# A minibinder for a Pediococcus acidilactici group 2 family glycosyltransferase

Target glycosyltransferase: MYNSEDTIRRCLDSIIYADAVNNFKFEVIIVDDCSTDSSRVVVQEYVQKYENIKLITNKENSGISATRNKGLAYSTGEYFTYVDSDDSIDKLYFKSLCKVIESNKYDLIEFGYKKINENGVEAEEVINGCFQFELSNMLSAYFDTEKRDSIGSYTWNKLFKKSLCVNNKITFDENHIYEDVDFVIEYFTYVQNVFYVGKSLYNYFQRGNSTVNTVNKKLVMDRIWSLEQVKKHGKDLDIVGIDFMIDKYCANTLFYLYKLVVNSNLNNLRIEKLIREKILETVNFKVLSLKQKVKLVFLRMHLLKLFLK

Starting 70-residue minibinder: RRPRIIDDPDFNAGDKEAVFDQARRVPAEAEADGEEPKPLSIIVPLGIGPDTPYGRQRQLEDQRDELLLS

Backbone model:
Amino acid sequence: MYNSEDTIRRCLDSIIYADAVNNFKFEVIIVDDCSTDSSRVVVQEYVQKYENIKLITNKENSGISATRNKGLAYSTGEYFTYVDSDDSIDKLYFKSLCKVIESNKYDLIEFGYKKINENGVEAEEVINGCFQFELSNMLSAYFDTEKRDSIGSYTWNKLFKKSLCVNNKITFDENHIYEDVDFVIEYFTYVQNVFYVGKSLYNYFQRGNSTVNTVNKKLVMDRIWSLEQVKKHGKDLDIVGIDFMIDKYCANTLFYLYKLVVNSNLNNLRIEKLIREKILETVNFKVLSLKQKVKLVFLRMHLLKLFLK
Amino acid sequence: RRPRIIDDPDFNAGDKEAVFDQARRVPAEAEADGEEPKPLSIIVPLGIGPDTPYGRQRQLEDQRDELLLS
């Protein structure tokens, strides 16, 4: 059983004791969103011991987006990234990334990761090889939710160029909880050169009990908002077939969201009706698979709910 | 040339221009404080719930559920 003190120690130790690269320097910027537990004391110990670690505090609890934006605002690097306090990095992290970082050639550097739960490694999300991605191929994988989710909208398996964010005014939205989807898709519209490192360099620790209990009205509304942001930013992508990819991605996500709410302990008929109406209003029938067309017909007849369990 | 612990009550991270203005100044301020250039900044958010839907919910987007009517 981990508590906040143990998880932040694991996180910071993984960064500090990862295999060093001669003459490669990095900084760690810890941004404390008004924590009230012993994690603050632990972090102050690390700041005292290590010259490359800084601590910045929020005056009041402001949420993940404000915290990430403050970290960006105080960063000095040409590249920046995020490491969640519950997670850890692989010992080969710096050795695998240093040359690509120092080249300064890529607008985005992405790498693989492991999903870890109480029973060990649940999954490894990695594409084999180290290579430059063309934007169209990256976006095809990003929108194809039936394939391995090696790209995704996680911030922690990506190195972002700070100048690209500053010059194009890209920050995390503070009013929604799917802010990473919005940030990442907007960032992609300005990306020309992507490099992929086919190694699992990040350990994403999952807590099974917590995910079941997060379905609520805000989650649903903000997930729908995130799809609107993908459509909005997607207009700026000059990629063959992008409208089809986006429409299919949105449809897949809305049907899944409906199933999730129907099968949850939320028991909220108003939310179920809201998602049903959103599907009927916005889903493009022409892009649907046969299975999805049948689901849509059953949804119109108020029958789909009866068959989702 | 410290501090490395900053309590910044005047900074509003919700103000996009404040974020960008600070981000533009920081490299020069670090140089003036004698800090070596660092090509990578690792940002660690703390005090946020350990399990939030944004970073850990990718599996909820699995669209491979079979059609229930067949």
């Amino acid at each position: 059983m981990y508590n906040s003190e143990d998880t932040i120690r694991r996180c910071l130790d993984s960064i500090i004791y990862a295999d060093a690269v001669n003459n490669f320097k990095f900084e760690v910027i810890i941004v404390d969103d008004c924590s009230t537990d012993s994690s603050r004391v632990v972090v102050q110990e690390y700041v005292q011991k290590y010259e490359n670690i800084k601590l910045i505090t929020n005056k009041e609890n402001s949420g993940i987006s404000a915290t990430r934006n403050k970290g960006l605002a105080y960063s000095t690097g040409e590249y920046f990234t995020y490491v969640d306090s519950d997670d850890s990095i692989d010992k080969l992290y710096f050795k695998s990334l240093c040359k690509v970082i120092e080249s300064n050639k890529y607008d985005l550097i992405e790498f693989g990761y492991k999903k870890i739960n109480e029973n060990g490694v649940e999954a490894e999300e990695v594409i084999n090889g180290c290579f430059q991605f063309e934007l169209s191929n990256m976006l095809s994988a990003y929108f194809d939710t039936e394939k391995r989710d090696s790209i995704g909208s996680y911030t922690w398996n990506k190195l972002f160029k700070k100048s690209l964010c500053v010059n194009n005014k890209i920050t995390f939205d503070e009013n929604h909880i799917y802010e990473d989807v919005d940030f990442v898709i907007e960032y992609f519209t300005y990306v020309q050169n992507v490099f992929y490192v086919g190694k699992s360099l990040y350990n994403y620790f999952q807590r099974g009990n917590s995910t079941v209990n997060t379905v609520n009205k805000k989650l649903v509304m903000d997930r729908i908002w995130s799809l609107e942001q993908v459509k909005k930013h997607g207009k700026d992508l000059d990629i063959v077939g992008i409208d089809f990819m986006i429409d299919k991605y949105c449809a897949n996500t809305l049907f899944y969201l409906y199933k999730l709410v129907v099968n949850s302990n939320l028991n909220n008929l108003r939310i179920e009706k809201l998602i049903r109406e959103k599907i009927l209003e916005t889903v493009n029938f022409k892009v649907l698979s046969l299975k999805q067309k049948v689901k849509l017909v059953f949804l119109r007849m108020h029958l789909l709910k009866l068959f989702l369990k | 040339r410290r501090p490395r612990i900053i309590d910044d009550p005047d900074f509003n991270a919700g103000d996009k221009e404040a974020v960008f203005d600070q981000a533009r100044r920081v490299p020069a301020e670090a140089e003036a404080d004698g800090e070596e250039p660092k090509p990578l900044s690792i940002i660690v958010p703390l005090g946020i719930g350990p399990d939030t839907p944004y970073g850990r919910q990718r599996q909820l987007e699995d669209q491979r559920d079979e059609l229930l009517l067949s």

The binder stretches across a long site. Its short first strand pairs with the target backbone at L55 and T57, and its first helix lies against target A73, Y74, V166 and K169. Its central strand, residues 40 to 45, runs between two target strands, pairing with E27 to V31 on one side and Y79 to V83 on the other. A second helix follows, reaching from target I177 toward L260.

All structures and binding effects here are computed estimates, and none has been tested in the lab. Each mutant is built on the parent, meaning the best design so far, and mutations always refer to binder positions.

## The central strand and first helix

S41Q changes a central-strand serine that hydrogen bonds to target E27 and to the backbone of target T76 and G77. Swapping in glutamine is predicted to leave an equally good binder, so the parent stays. Q41 keeps the strand pairing and bonds to target T76, but gives up the bonds to E27 and G77, probably an even trade.

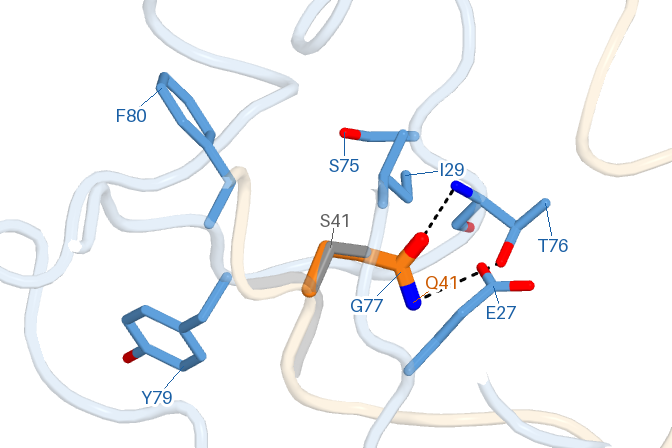
S41Q near target E27, T76, G77 and F80, with the old side chain in gray, the new one in orange and target residues in blue. Throughout, dashed lines are the polar contacts of just the one model drawn; some don't hold up in repeat predictions, and the text doesn't count them.

P27I and P39A replace two prolines. P27, in the first helix, only grazes target K162, while P39, just before the central strand, rests against target F24, K25 and I101. As far as predicted binding goes, the pair is beneficial, and this mutant becomes the parent. I27 now packs against target K162. A39 loses the contact with target I101 but adds a backbone hydrogen bond to target K25. Unlike proline, alanine has an amide hydrogen to donate, which may extend the strand pairing, though either mutation could be responsible for the gain.

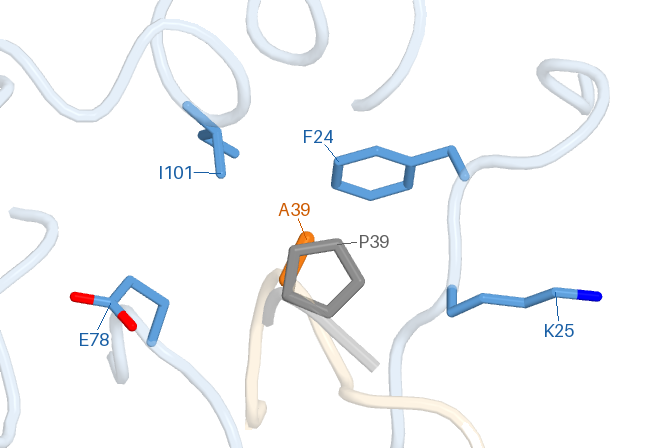
P39A beside target F24, K25, E78 and I101.

E17N and R24K both sit in the first helix, where E17 forms a salt bridge with target K169 and R24 brushes target V166. The mutant is expected to bind about equally well and is not kept. N17 hardly reaches target K169, but K24 settles against target V166 and binder K16 leans on K169. Either the salt bridge is worth little or the new packing offsets its loss.

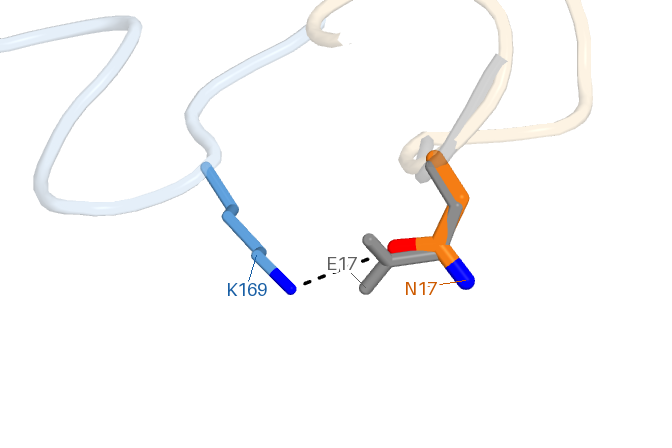
E17N next to target K169.

## In and around the second helix

G14R alters a loop glycine whose backbone bonds to target E174, and Q63I alters a second-helix residue with no lasting target contact. Set against the parent, the mutant is indistinguishable in computed binding, and neither mutation is carried forward. R14 adds a salt bridge to target E174 and a bond to the backbone of target S62, while I63 meets target Y256. Binder K16 loses its bond to target K169, which may cancel part of the benefit.

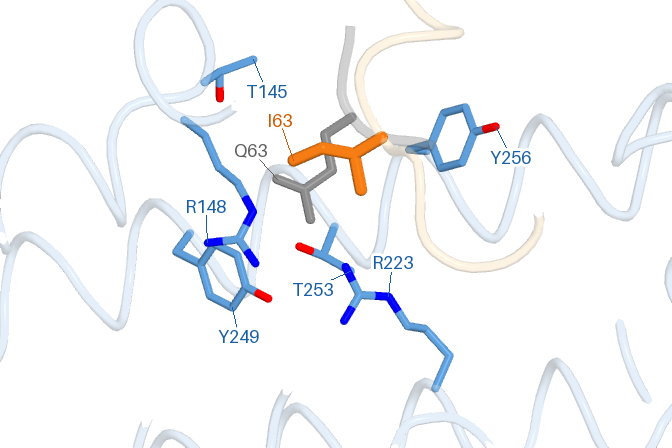
Q63I among target T145, R148, R223 and Y256.

I43M changes a central-strand residue lying against target G71, F80 and Y82. It comes with Y54N, at a second-helix tyrosine that in this parent only skims target R68, D84 and E179. The modelled complex is as tight as the parent's, and the parent stays. M43 keeps the strand pairing and also reaches target I29 and L72, whereas N54 makes little contact. The pocket at position 43 appears to accept either hydrophobic side chain.

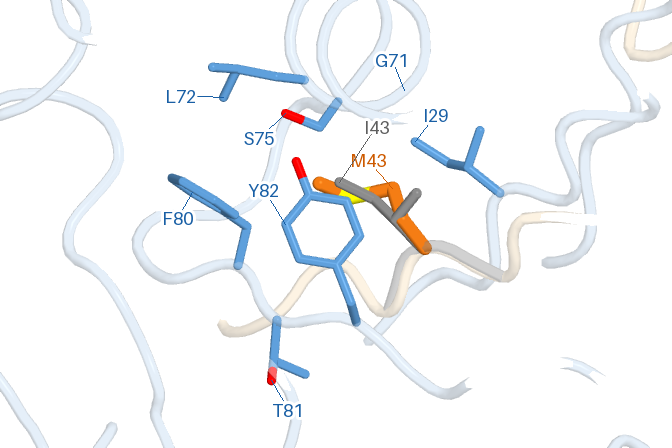
I43M surrounded by target I29, G71, L72, F80 and Y82.

P53G removes a proline that rests on target I177 near the start of the second helix. Placed in the parent, it seems inconsequential for predicted binding and is not adopted. Glycine all but loses the contact, suggesting that this small patch contributes little.

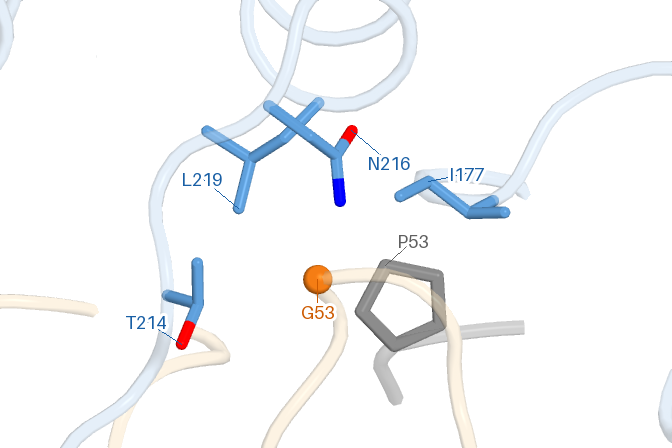
P53G near target I177, T214, N216 and L219.

Q57K puts a positive charge at a second-helix position with no steady partner on the target. With lysine swapped in, the binder is expected to be just as good, so the parent is unchanged. K57 forms salt bridges with target D86 and D87, lies against Y204 and bonds to the backbone of F205. These contacts do not explain the flat result, although the cost of stripping water from charged groups may offset them.

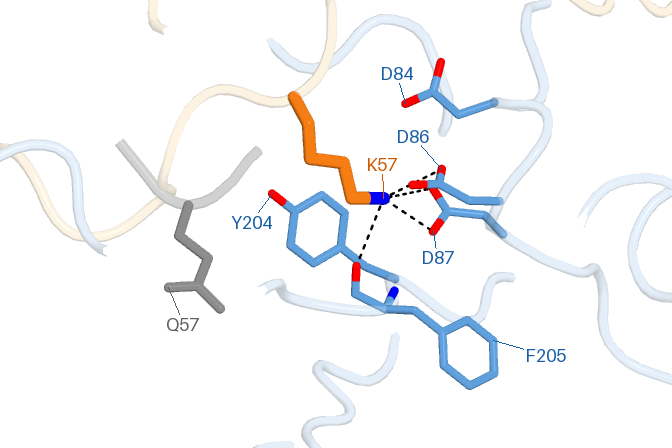
Q57K near target D86, D87, Y204 and F205, with the old binder laid onto the new pose.

D62G removes an acidic side chain from the same helix, again one without a stable target contact. For modelled binding, the mutation is beneficial, and it joins the parent. The G62 backbone hydrogen bonds to target K115, while binder P53 gains contact with target K218 and binder Y54 with target R68. Losing the side chain may let the helix sit closer, or relieve repulsion from an acidic part of the target.

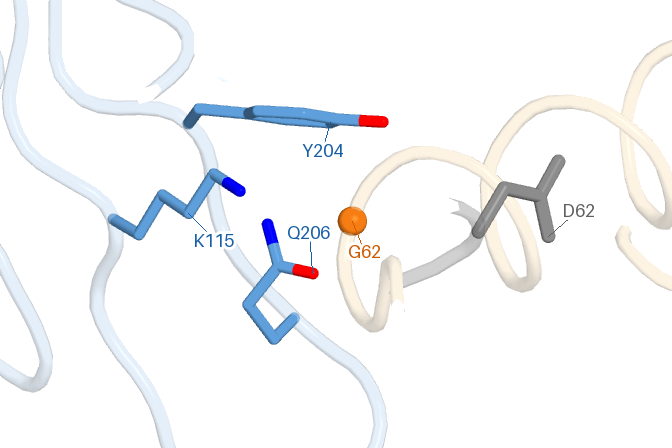
D62G near target K115, Y204 and Q206, with the old binder laid onto the new pose.

## The contact faces of both helices

F20L shrinks a first-helix residue that covers target V166, K169, I170 and T171. R64Y replaces a second-helix arginine lying against target D149 and Y256. By prediction, this mutant probably binds about equally, and it is set aside. L20 retains target K169 and T171, and Y64 retains target Y256. Those remaining contacts may be enough at both positions.

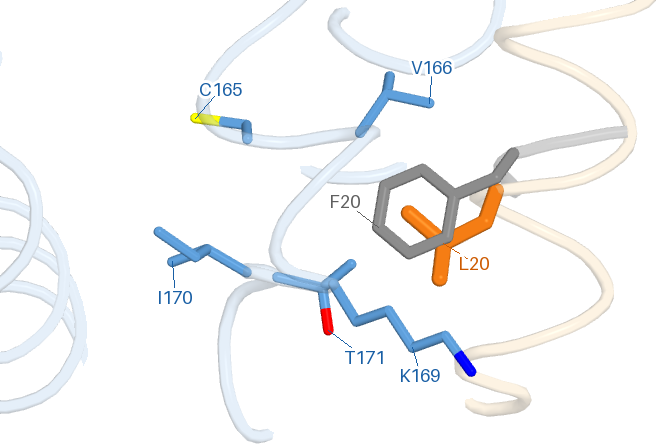
F20L against target C165, V166, K169, I170 and T171.

E36S changes a loop glutamate paired with target K25. R58E reverses the charge of a second-helix arginine that, in the current parent, forms salt bridges with target D84, D86 and D87 and also contacts Y204 and F205. Compared with the parent, the mutant has inferior computed binding and is dropped. S36 still touches target K25 without the salt bridge, and E58 is left with only a glancing contact to target Y204. A carboxylate facing a cluster of aspartates is the likely cause, but E36S may share in the loss.

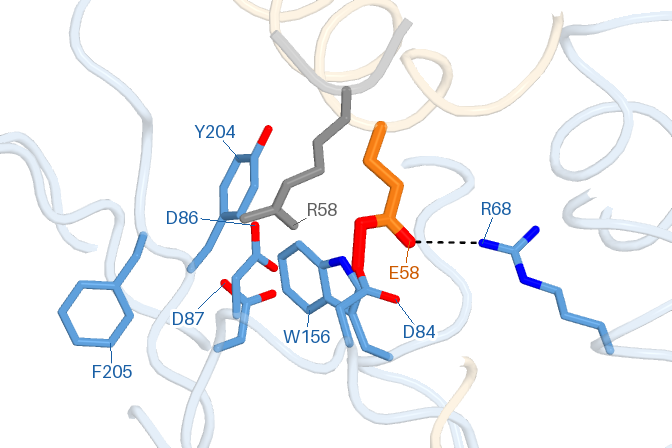
R58E beside target D84, D86, D87, Y204 and F205.

A23M enlarges a first-helix alanine that sits on target A73 and bonds through its backbone to target A73 and K162. E66R changes a second-helix glutamate with no persistent contact. The resulting complex is predicted to be tighter than the parent's, and both mutations are carried forward. M23 spreads across target L72, A73, K162 and V166, and R66 bonds to the backbone of target N209. Methionine plausibly fills a nonpolar hollow that alanine leaves open, although its effect cannot be separated from the charge reversal.

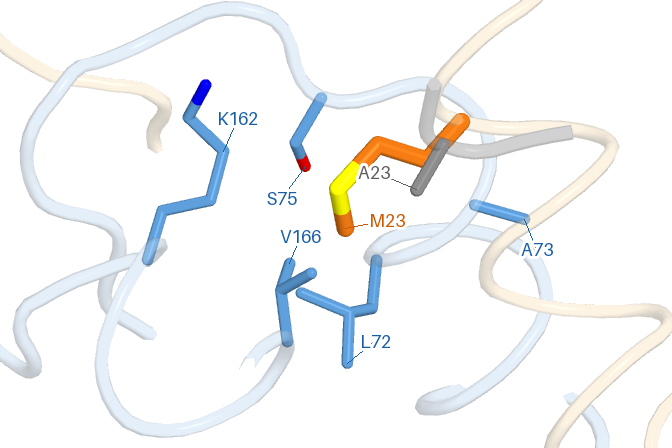
A23M among target L72, A73, S75, K162 and V166.

## The two strands and their flanking segments

R4N and I5R lie at the start of the first strand. R4 bonds to the backbone of target V47, Y50 and I53, and I5 nestles against target V47 and L55. In the parent, the pair seems to make no difference to predicted binding and is not retained. N4 loses those side-chain bonds but keeps its backbone pairing with target L55. R5 still touches L55, while approaching the like charge of target R40. Backbone pairing may matter more here than side-chain identity.

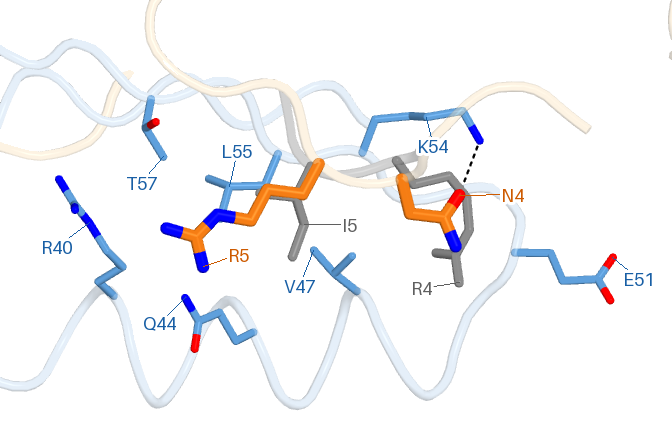
R4N and I5R near target R40, V47, E51 and L55.

P45K replaces the proline that touches target I64 at the end of the central strand, and L67F replaces a second-helix leucine resting on target Y256. Swapping both in leaves an equally good binder in the prediction, so the parent stands. K45 adds a salt bridge to target D33, and F67 extends to target K259, L260 and N263. Binder P9 meanwhile loses contact with target I56 and Y74, so gains and losses may balance.

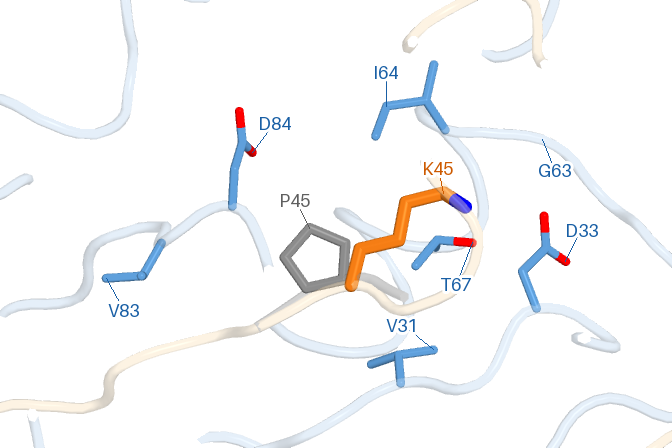
P45K near target D33, I64, T67 and D84.

R4Q changes the arginine that bonds to the backbone of target V47, Y50 and I53, this time together with K38I, at a loop lysine lying along target K25, F26 and E27. As far as computed binding goes, the pair is neutral and is not kept. Q4 bonds to the same target residues, and I38 preserves the lysine's contacts while adding target G77. Neither position appears to need its positive charge.

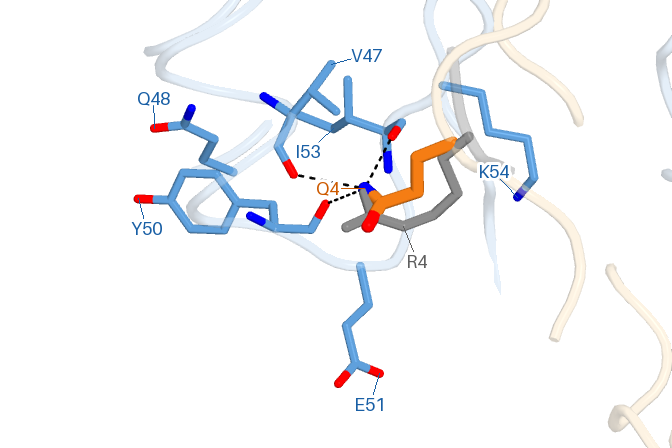
R4Q beside target V47, Y50, E51 and I53.

F20Q puts a polar side chain where phenylalanine covers target C165, V166, K169 and T171. R58F puts an aromatic ring where arginine bridges target D84, D86 and D87. The mutant is predicted to bind far worse and is discarded. The binder shifts on the target, with F58 away from the aspartates and only grazing target T211. Q20 holds on to target V166 and K169 but not C165 or T171. Both mutants lacking R58 fare worse, which points to its salt bridges, though reduced packing at position 20 may deepen this loss.

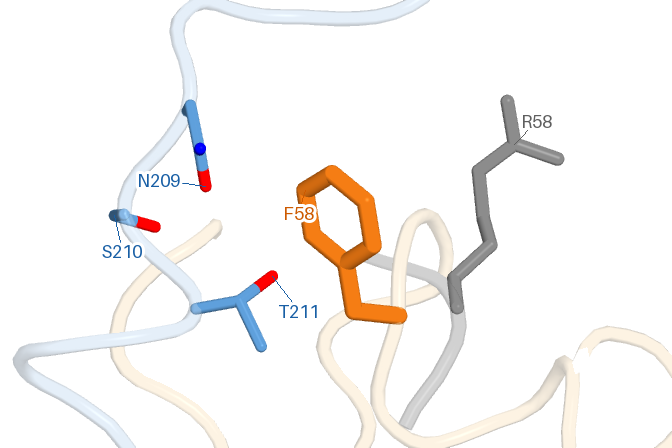
R58F near target N209, S210 and T211, with the old binder laid onto the new pose.

V26M lengthens a first-helix residue in contact with target Y74. Set against the parent, its modelled binding is indistinguishable, and valine stays. M26 keeps target Y74 and also reaches target K54, an addition that is perhaps too peripheral to matter.

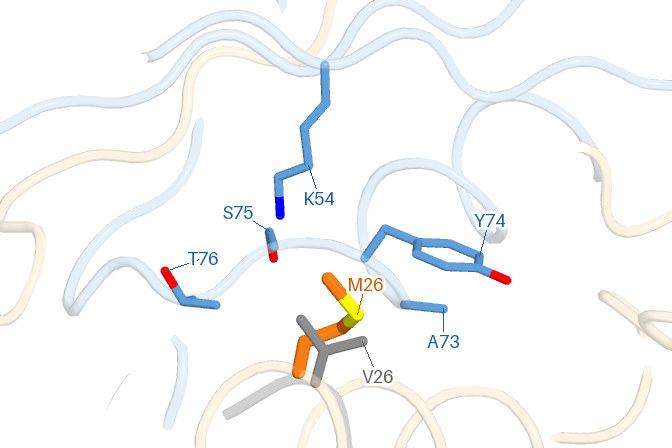
V26M near target K54, A73, Y74 and T76.

I6L changes a first-strand residue that pairs with target L55 and T57 and lies against I56 and Y74. Q22L changes a first-helix residue touching target A73 and Y74. The complex is predicted to be less tight than the parent's, so the parent is retained. Both leucines keep their predecessors' partners, and the local contacts do not explain the drop. Farther off, binder A13 loses target N69 and K70, and binder K16 loses its bond to target K169, which may reflect a small displacement of the loop and first helix.

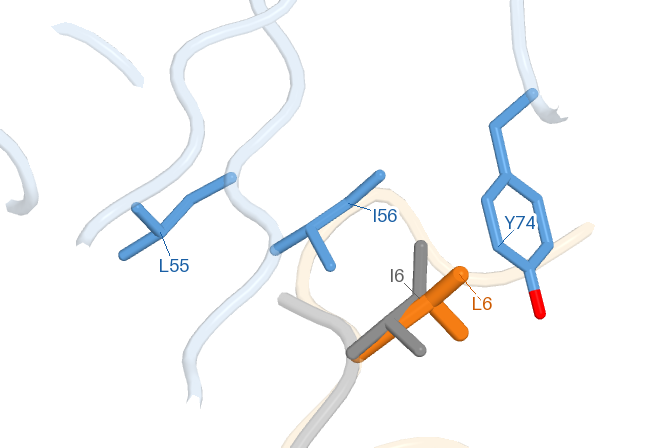
I6L against target L55, I56 and Y74.

## The interface as a whole

The best design carries A23M, P27I, P39A, D62G and E66R. It is predicted to bind far better than the starting design, and its interface is modelled with confidence.

Final sequence: RRPRIIDDPDFNAGDKEAVFDQMRRVIAEAEADGEEPKALSIIVPLGIGPDTPYGRQRQLEGQRDRLLLS

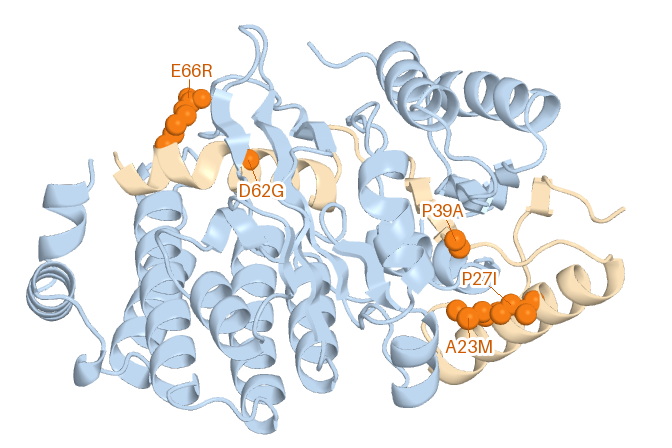
The whole final complex, with the target in pale blue, the binder in pale orange and side chains that differ from the start as orange spheres.

The predictions favor a binder built on backbone pairing, with its first strand along target L55 to T57 and its central strand between the target's E27 and Y79 strands. Hydrophobic binder residues L40, I42, I43, V44 and L46 line that central region, although only position 43 is varied here. Alanine at 39 together with isoleucine at 27 is preferred to the two prolines.

On the first helix, the predictions favor nonpolar bulk facing target L72, A73, V166 and T171: methionine at 23, which arrives together with R66, and phenylalanine or leucine at 20. On the second helix, they favor arginine at 58 against target D84, D86 and D87, and glycine over aspartate at 62, the only gain traced to a single mutation.

They argue against an acidic or aromatic residue at 58, though each is seen only alongside another mutation, and against combining I6L with Q22L. Extra salt bridges from binder positions 14, 45 and 57 bring no predicted gain in the mutants tried, so a new contact alone is a poor reason to keep a mutation.